# Fitting an antibody to a WYL domain-containing protein

A tryptophan sits on a loop of this target, a WYL domain-containing protein from Aliidiomarina haloalkalitolerans, where both chains of an antibody Fv meet it. Nearby lie acidic residues, an asparagine-rich loop, and a patch of proline, tyrosine and arginine. Every structure and binding outcome here is computed, not measured.

Target sequence: MTGDVSVFAISTKTKPLRAMSFPYHSTEAWLGFGCTSDSEWIFLGFSSTPNLNRTELLDGFNRIKTRARFNESVVDVVLTQRWGSSFLHFSEPKRITPRIIQSNTFLIELNWHRQDNVHFEINLTGSAAAIEQARTQCGSIAK

Starting antibody: VH: EVQLVQSGAEVKKPGSSVKVSCKASGYDVTYSLIHWVRQAPGQGLEWIGYINMKYGNTKYAQKFQGRVTLTSDKSTSTAYMELSSLRSEDTAVYYCARAENNGYIMDVWGQGTTVTVSS VL: DIQMTQSPSSLSASVGDRVTITCRASEHIEKQLSWYQQKPGKVPKLLIYNANILEEGVPSRFSGSGSGTDFTLTISSLQPEDVATYYCQHGYNGRYTFGQGTRLEIK

The predicted pose of the binder on its target:
Amino acid sequence: MTGDVSVFAISTKTKPLRAMSFPYHSTEAWLGFGCTSDSEWIFLGFSSTPNLNRTELLDGFNRIKTRARFNESVVDVVLTQRWGSSFLHFSEPKRITPRIIQSNTFLIELNWHRQDNVHFEINLTGSAAAIEQARTQCGSIAK
Amino acid sequence: EVQLVQSGAEVKKPGSSVKVSCKASGYDVTYSLIHWVRQAPGQGLEWIGYINMKYGNTKYAQKFQGRVTLTSDKSTSTAYMELSSLRSEDTAVYYCARAENNGYIMDVWGQGTTVTVSS
Amino acid sequence: DIQMTQSPSSLSASVGDRVTITCRASEHIEKQLSWYQQKPGKVPKLLIYNANILEEGVPSRFSGSGSGTDFTLTISSLQPEDVATYYCQHGYNGRYTFGQGTRLEIK
Repeated sequence: MTGDVSVFAISTKTKPLRAMSFPYHSTEAWLGFGCTSDSEWIFLGFSSTPNLNRTELLDGFNRIKTRARFNESVVDVVLTQRWGSSFLHFSEPKRITPRIIQSNTFLIELNWHRQDNVHFEINLTGSAAAIEQARTQCGSIAK
Repeated sequence: EVQLVQSGAEVKKPGSSVKVSCKASGYDVTYSLIHWVRQAPGQGLEWIGYINMKYGNTKYAQKFQGRVTLTSDKSTSTAYMELSSLRSEDTAVYYCARAENNGYIMDVWGQGTTVTVSS
Repeated sequence: DIQMTQSPSSLSASVGDRVTITCRASEHIEKQLSWYQQKPGKVPKLLIYNANILEEGVPSRFSGSGSGTDFTLTISSLQPEDVATYYCQHGYNGRYTFGQGTRLEIK
């Protein structure tokens, strides 16, 4: 028995375009795709827990509405963060995944506690191949 | 400047109720929870509950379930705590505290309201 | 509910000493832990959130560490103004509990 397996495709880590001040000065971000045999998700990972302003407080998690840019196309996105988590999950992975596959660059705007708006630009080159490889592995998981 | 200003001290008889107010200023209250915490003389901090200032929903500590009611008035940026069926052991300082980021981080506290329950 | 147990309940230390206060959660709470300082006759003040992040305006001699169930507040060089009771608090999974407090005094 191999147990339940999640497969991931993740980007390289990046620093914000404008350096943040203490205590967030070393923060890096990356974009990830995860799957199992019957689910897929898209997330942003951070080396320091995001502490974001003007989020919608739900019981146990935040909903973050912000702007992202895929290549030159700016879209509104909704992410969720379980309180204290270093991950933000896209609420609509089926809508977002095709954009990641078709894009070479991704930019996200986050209003960070005491840092104003910060931007992370993430390299998506190779995302189509990496996600396809992950999907193939997840499709071969016995259920 | 973010501030929470509470109503004044109360002296109450056993069996009665008390209602404490907490007026917030200096920020958009719809991005916050207001927590209520009490401290009996010589004792530690005890969490009572919170109200979500956007939606008005509440969560209470089990010990206070059925005796506490948290309400709010968004138009005046004010939260209220009402505690009923008072007993002498409810004598305490009652604080409100705001949480804006991640819901549990209480970064701004009110000055406290002393409630004394005596016969 | 998740119980939060602080150690020690009280301590005395000299100015300049390194002081360590611990907090143990009865369940895994990841890093959803805050530390508060309450000086005598004052309201509580946030020191640290997310286990190890200093609130703005808090002196750098304060630090926090830990994850999961075991957490530590450290004062690297005790100052007279640090006389207070210190509380840990979790907000994990929509539940909220304070530790019983640690009273810190100067010898």

H: and L: mark the antibody's heavy and light chains, and unprefixed residues, such as that tryptophan, W83, belong to the target. Numbering is sequential along each chain. Each design makes one substitution in the working design, the best so far.

## Around E56, D59 and W83

H:K54R replaces a CDR-H2 lysine that forms a salt bridge with E56. Predicted binding is about the same, so lysine stays. Arginine rests against E56 without the bridge, and keeping the positive charge may be enough.

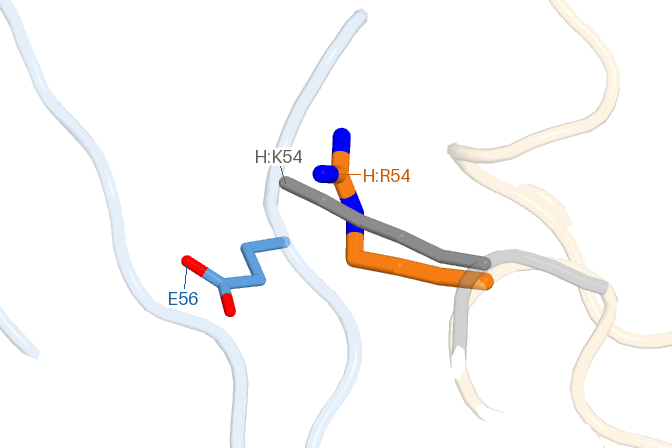
H:K54R beside E56, with the old side chain gray, the new one orange and target residues blue. The close-ups each come from a single predicted structure, whose polar contacts are dashed; the text goes by what most predictions agree on, which may be fewer bonds.

H:Y31F removes the hydroxyl from a CDR-H1 ring lying against R54 and T55. The modelled interaction hardly changes, and tyrosine is retained. Phenylalanine keeps both contacts, suggesting that the hydroxyl is dispensable.

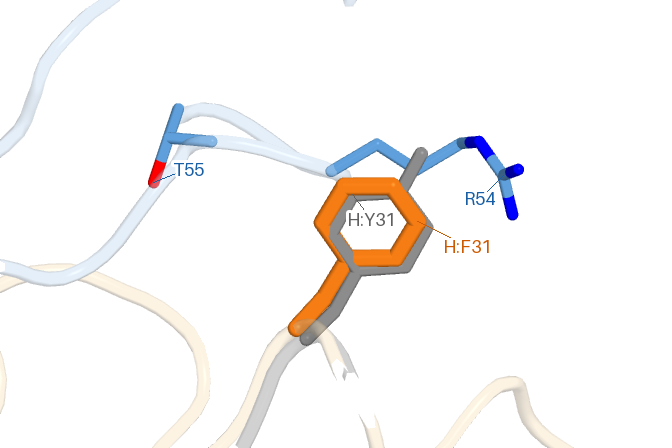
H:Y31F with R54 and T55.

In CDR-H2, H:Y50L replaces a tyrosine hydrogen-bonded to D59. This is predicted to weaken binding and is dropped. No reliable pose emerges, but leucine's inability to offer D59 a polar partner is a plausible cause.

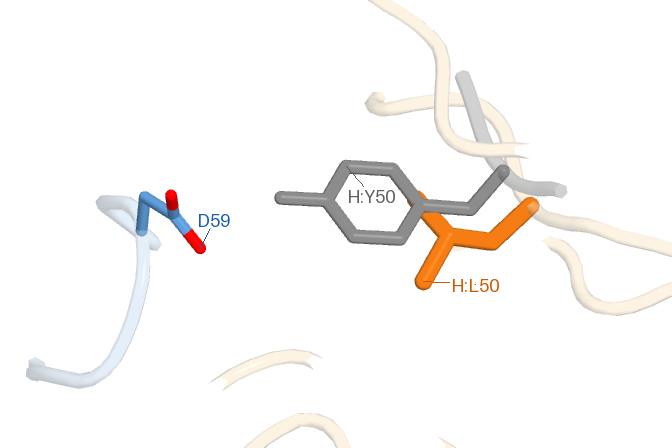
H:Y50L near D59.

L:G94N adds a side chain to a CDR-L3 glycine that only grazes D59. The result is a predicted gain, and this becomes the working design. Asparagine merely brushes D59, G60 and W83, while D59 trades its salt bridge with H:K59 for a hydrogen bond with H:N57. These contacts do not clearly explain the gain.

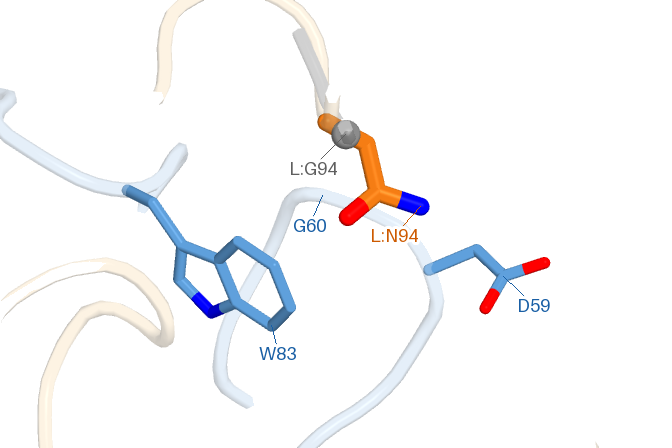
L:G94N among D59, G60 and W83.

H:L33R puts arginine in place of a CDR-H1 leucine nestled against L57 and W83. A large predicted loss follows, so leucine stays. The pose is uncertain, but a long, charged side chain probably suits this hydrophobic spot poorly.

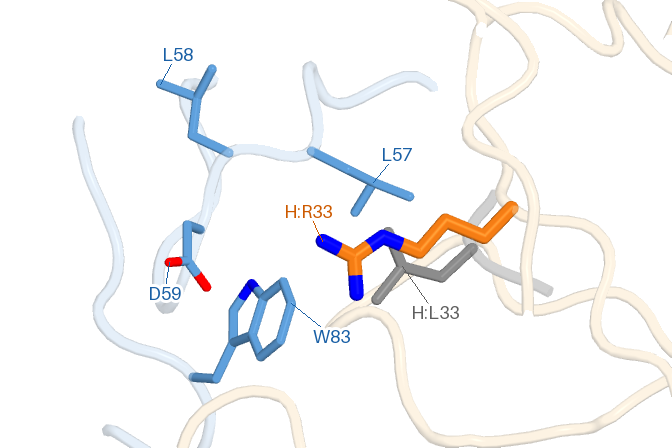
H:L33R with L57, L58, D59 and W83.

H:K54F revisits the lysine, which now only skims E56. Predicted binding is weaker, and the substitution is discarded. Phenylalanine finds no lasting contact, and the bond from H:N57 to D59 disappears. Since arginine is tolerated, this acidic neighborhood may prefer a positive charge.

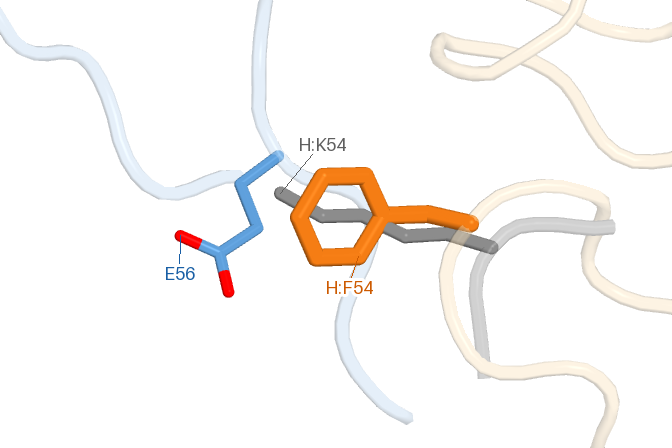
H:K54F beside E56.

## CDR-L2, CDR-H3 and the loops they face

L:E56Y exchanges a CDR-L2 glutamate resting against R114 for tyrosine. The modelled interaction gets much stronger, and the substitution is carried forward. Tyrosine contacts P23 and Y24 as well as R114, and its backbone hydrogen-bonds to Y24. Nearby, L:N50 gains bonds to T49 and the G84 backbone. The broad ring likely helps because proline, tyrosine and arginine all pack well against aromatics.

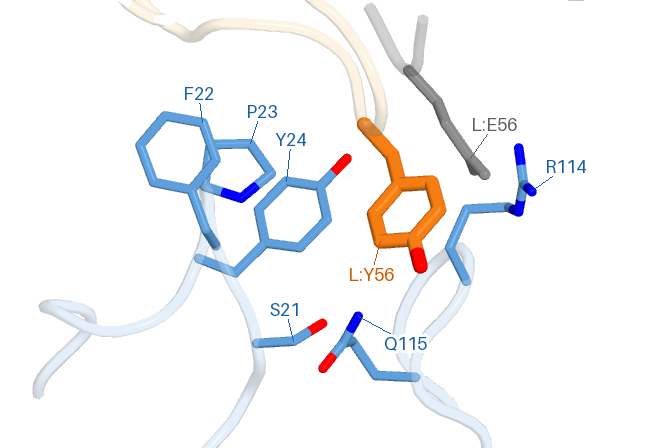
L:E56Y with P23, Y24, R114 and their neighbors.

L:Y49W enlarges a framework tyrosine that leans on N51. With predicted binding essentially level, the working design stands. Tryptophan reaches T49 too, but neighboring residues lose contacts with T49, P23 and H113, perhaps cancelling any benefit.

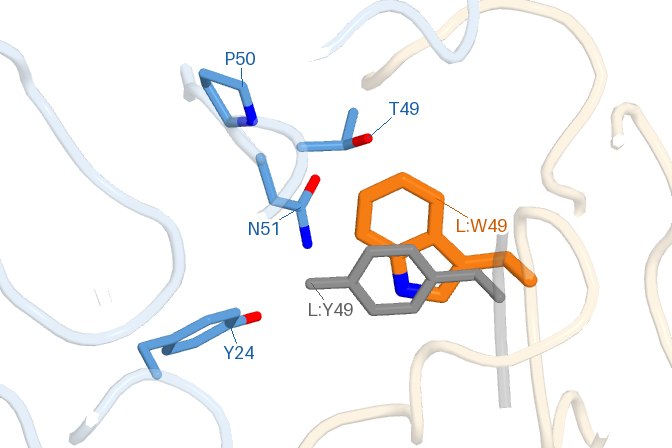
L:Y49W with Y24, T49, P50 and N51.

H:N101G strips the side chain from a CDR-H3 asparagine that touches N51 and L52 and hydrogen-bonds to T55, Q81 and the L52 backbone. It is predicted to stabilize the complex and joins the working design. Glycine keeps an existing backbone bond to N62 and pairs backbone to backbone with L52. H:E100 gains a bond to the R54 backbone, and the H:N102 backbone gains one to N51. Glycine seems to let the loops settle together, even though H:R98 now sits near the like-charged R114.

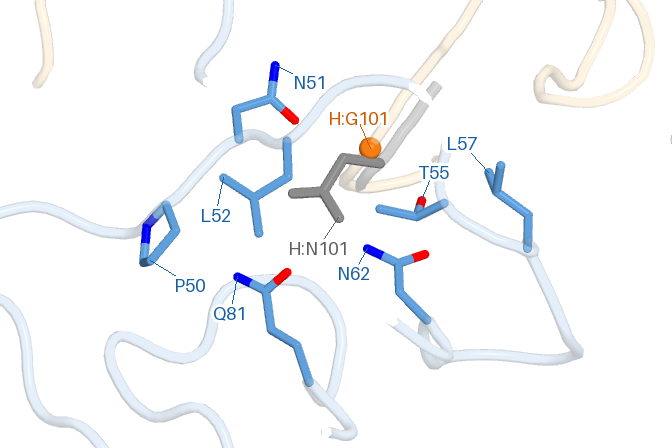
H:N101G among N51, L52, T55, N62 and Q81.

L:N50R replaces a CDR-L2 asparagine that touches and hydrogen-bonds to T49. Predicted binding is far weaker, so asparagine remains. Arginine holds T49 and adds G84, but the backbone bonds from H:G101 to L52 and H:N102 to N51 vanish. Its bulk may unseat CDR-H3.

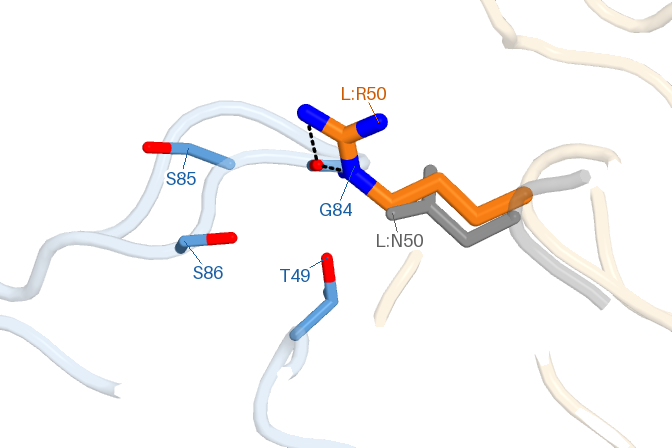
L:N50R with T49, G84, S85 and S86.

H:G101H places a ring on the glycine whose backbone bonds to L52 and N62. This is predicted to destabilize the complex greatly and is not kept. Histidine touches N51 and L52 and bonds to N53 and H113, yet both of glycine's bonds go, as does the H:N102 backbone bond to N51. Side-chain contacts apparently cannot replace the close backbone fit.

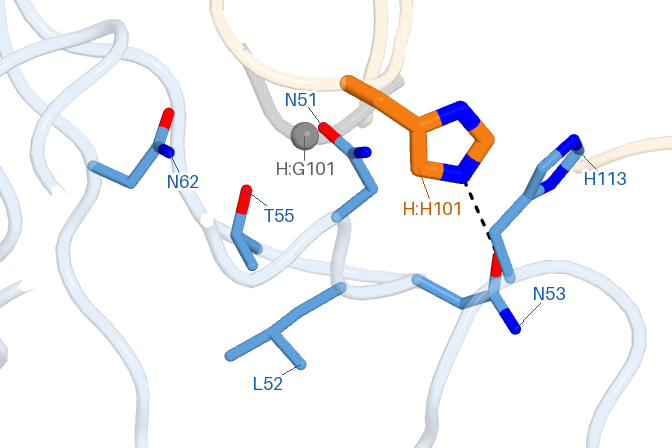
H:G101H among N51, L52, N53, N62 and H113.

L:L54E introduces a charge where a CDR-L2 leucine covers F22 and P23. The modelled interaction gets weaker, and leucine stays. Glutamate keeps only F22, and the salt bridge from H:D107 to R114 is lost. A carboxylate is probably a poor match for these nonpolar rings.

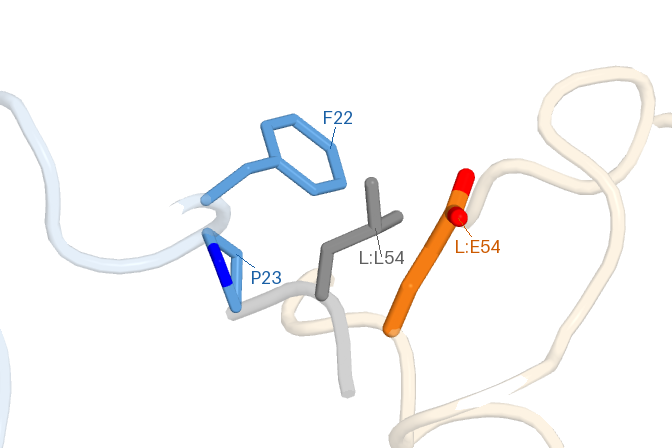
L:L54E beside F22 and P23.

## Across the site, from D59 to Y24

H:Y50R changes a tyrosine that by now has no consistent target contact. There is no clear predicted gain or loss, so tyrosine remains. Arginine forms a salt bridge with D59. Given the earlier loss with leucine, this position may accept long side chains with polar tips, although the two are tested in different backgrounds.

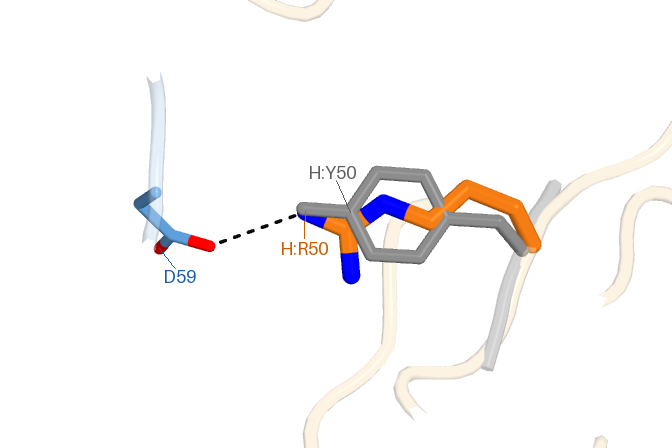
H:Y50R near D59.

L:I53L reshapes a CDR-L2 side chain lying against Y24, S48 and T49. Predicted binding holds steady, and isoleucine is kept. Leucine retains S48 and T49 but loses Y24, a contact that appears to matter little from this position.

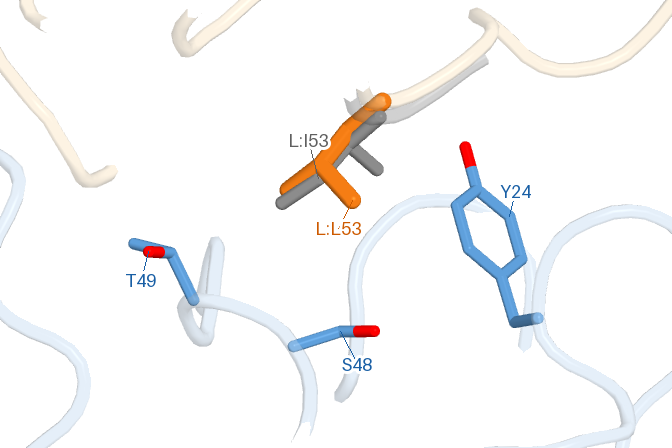
L:I53L with Y24, S48 and T49.

H:G101T puts a small, branched side chain on the glycine bonded to L52 and N62. The predicted loss is large, so glycine stays. Threonine bonds to N51 and touches L52, but the same backbone bonds disappear as with histidine. Even modest bulk seems to disturb the fit between the loops.

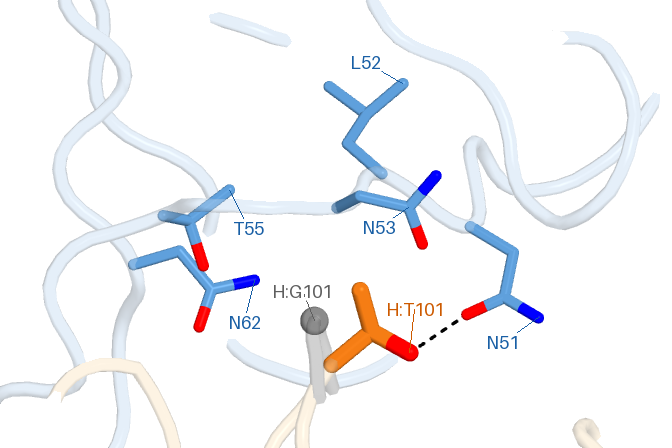
H:G101T among N51, L52, N53, T55 and N62.

L:Y56G removes the ring spanning P23, Y24 and R114. It is predicted to weaken binding and is set aside. Glycine scarcely reaches R114, and the backbone bond to Y24 goes, along with the bond from H:G101 to L52. This supports the idea that the ring anchors this patch.

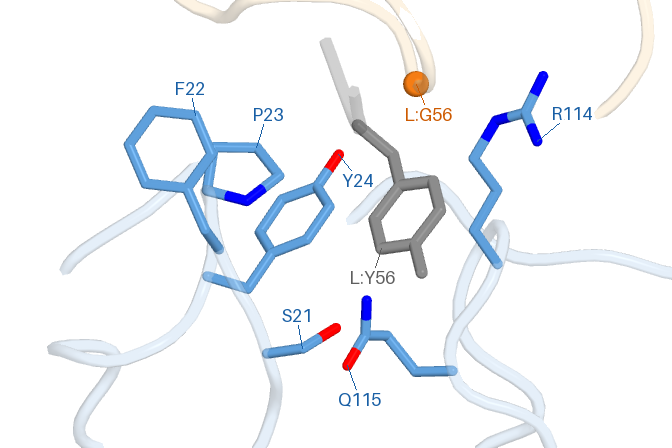
L:Y56G with P23, Y24, R114 and their neighbors.

## The whole interface

The best design is L:G94N + L:E56Y + H:N101G. Its predicted binding is far stronger than the starting antibody's, and its interface is modelled with confidence.

Final antibody: VH: EVQLVQSGAEVKKPGSSVKVSCKASGYDVTYSLIHWVRQAPGQGLEWIGYINMKYGNTKYAQKFQGRVTLTSDKSTSTAYMELSSLRSEDTAVYYCARAEGNGYIMDVWGQGTTVTVSS VL: DIQMTQSPSSLSASVGDRVTITCRASEHIEKQLSWYQQKPGKVPKLLIYNANILEYGVPSRFSGSGSGTDFTLTISSLQPEDVATYYCQHGYNNRYTFGQGTRLEIK

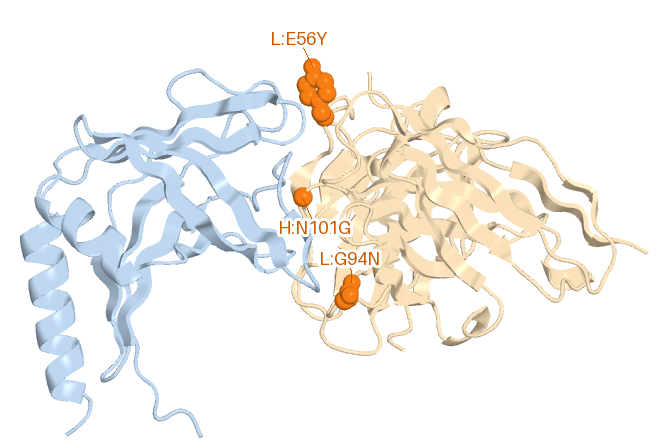
The final complex, with the target pale blue, the antibody pale orange and side chains that differ from the start as orange spheres.

For this target, the predictions favor an aromatic ring at L:Y56 against P23, Y24 and R114, and no side chain at H:G101, where the backbone meets L52 and N62. They favor nonpolar residues at H:L33, against L57, and at L:L54, against F22 and P23. Compact polar residues suit L:N50, beside T49, and L:N94, which hydrogen-bonds to D59 in the final model. Near E56 and D59, H:K54 tolerates another positive residue and H:Y50 another long, polar-tipped one. Conservative substitutions at H:Y31, L:Y49 and L:I53 make little predicted difference.

The predictions argue against charges on the nonpolar patches, purely hydrophobic replacements for H:Y50 or H:K54, and added bulk at H:G101 or L:N50, where new side-chain contacts come at the expense of CDR-H3's backbone hydrogen bonds.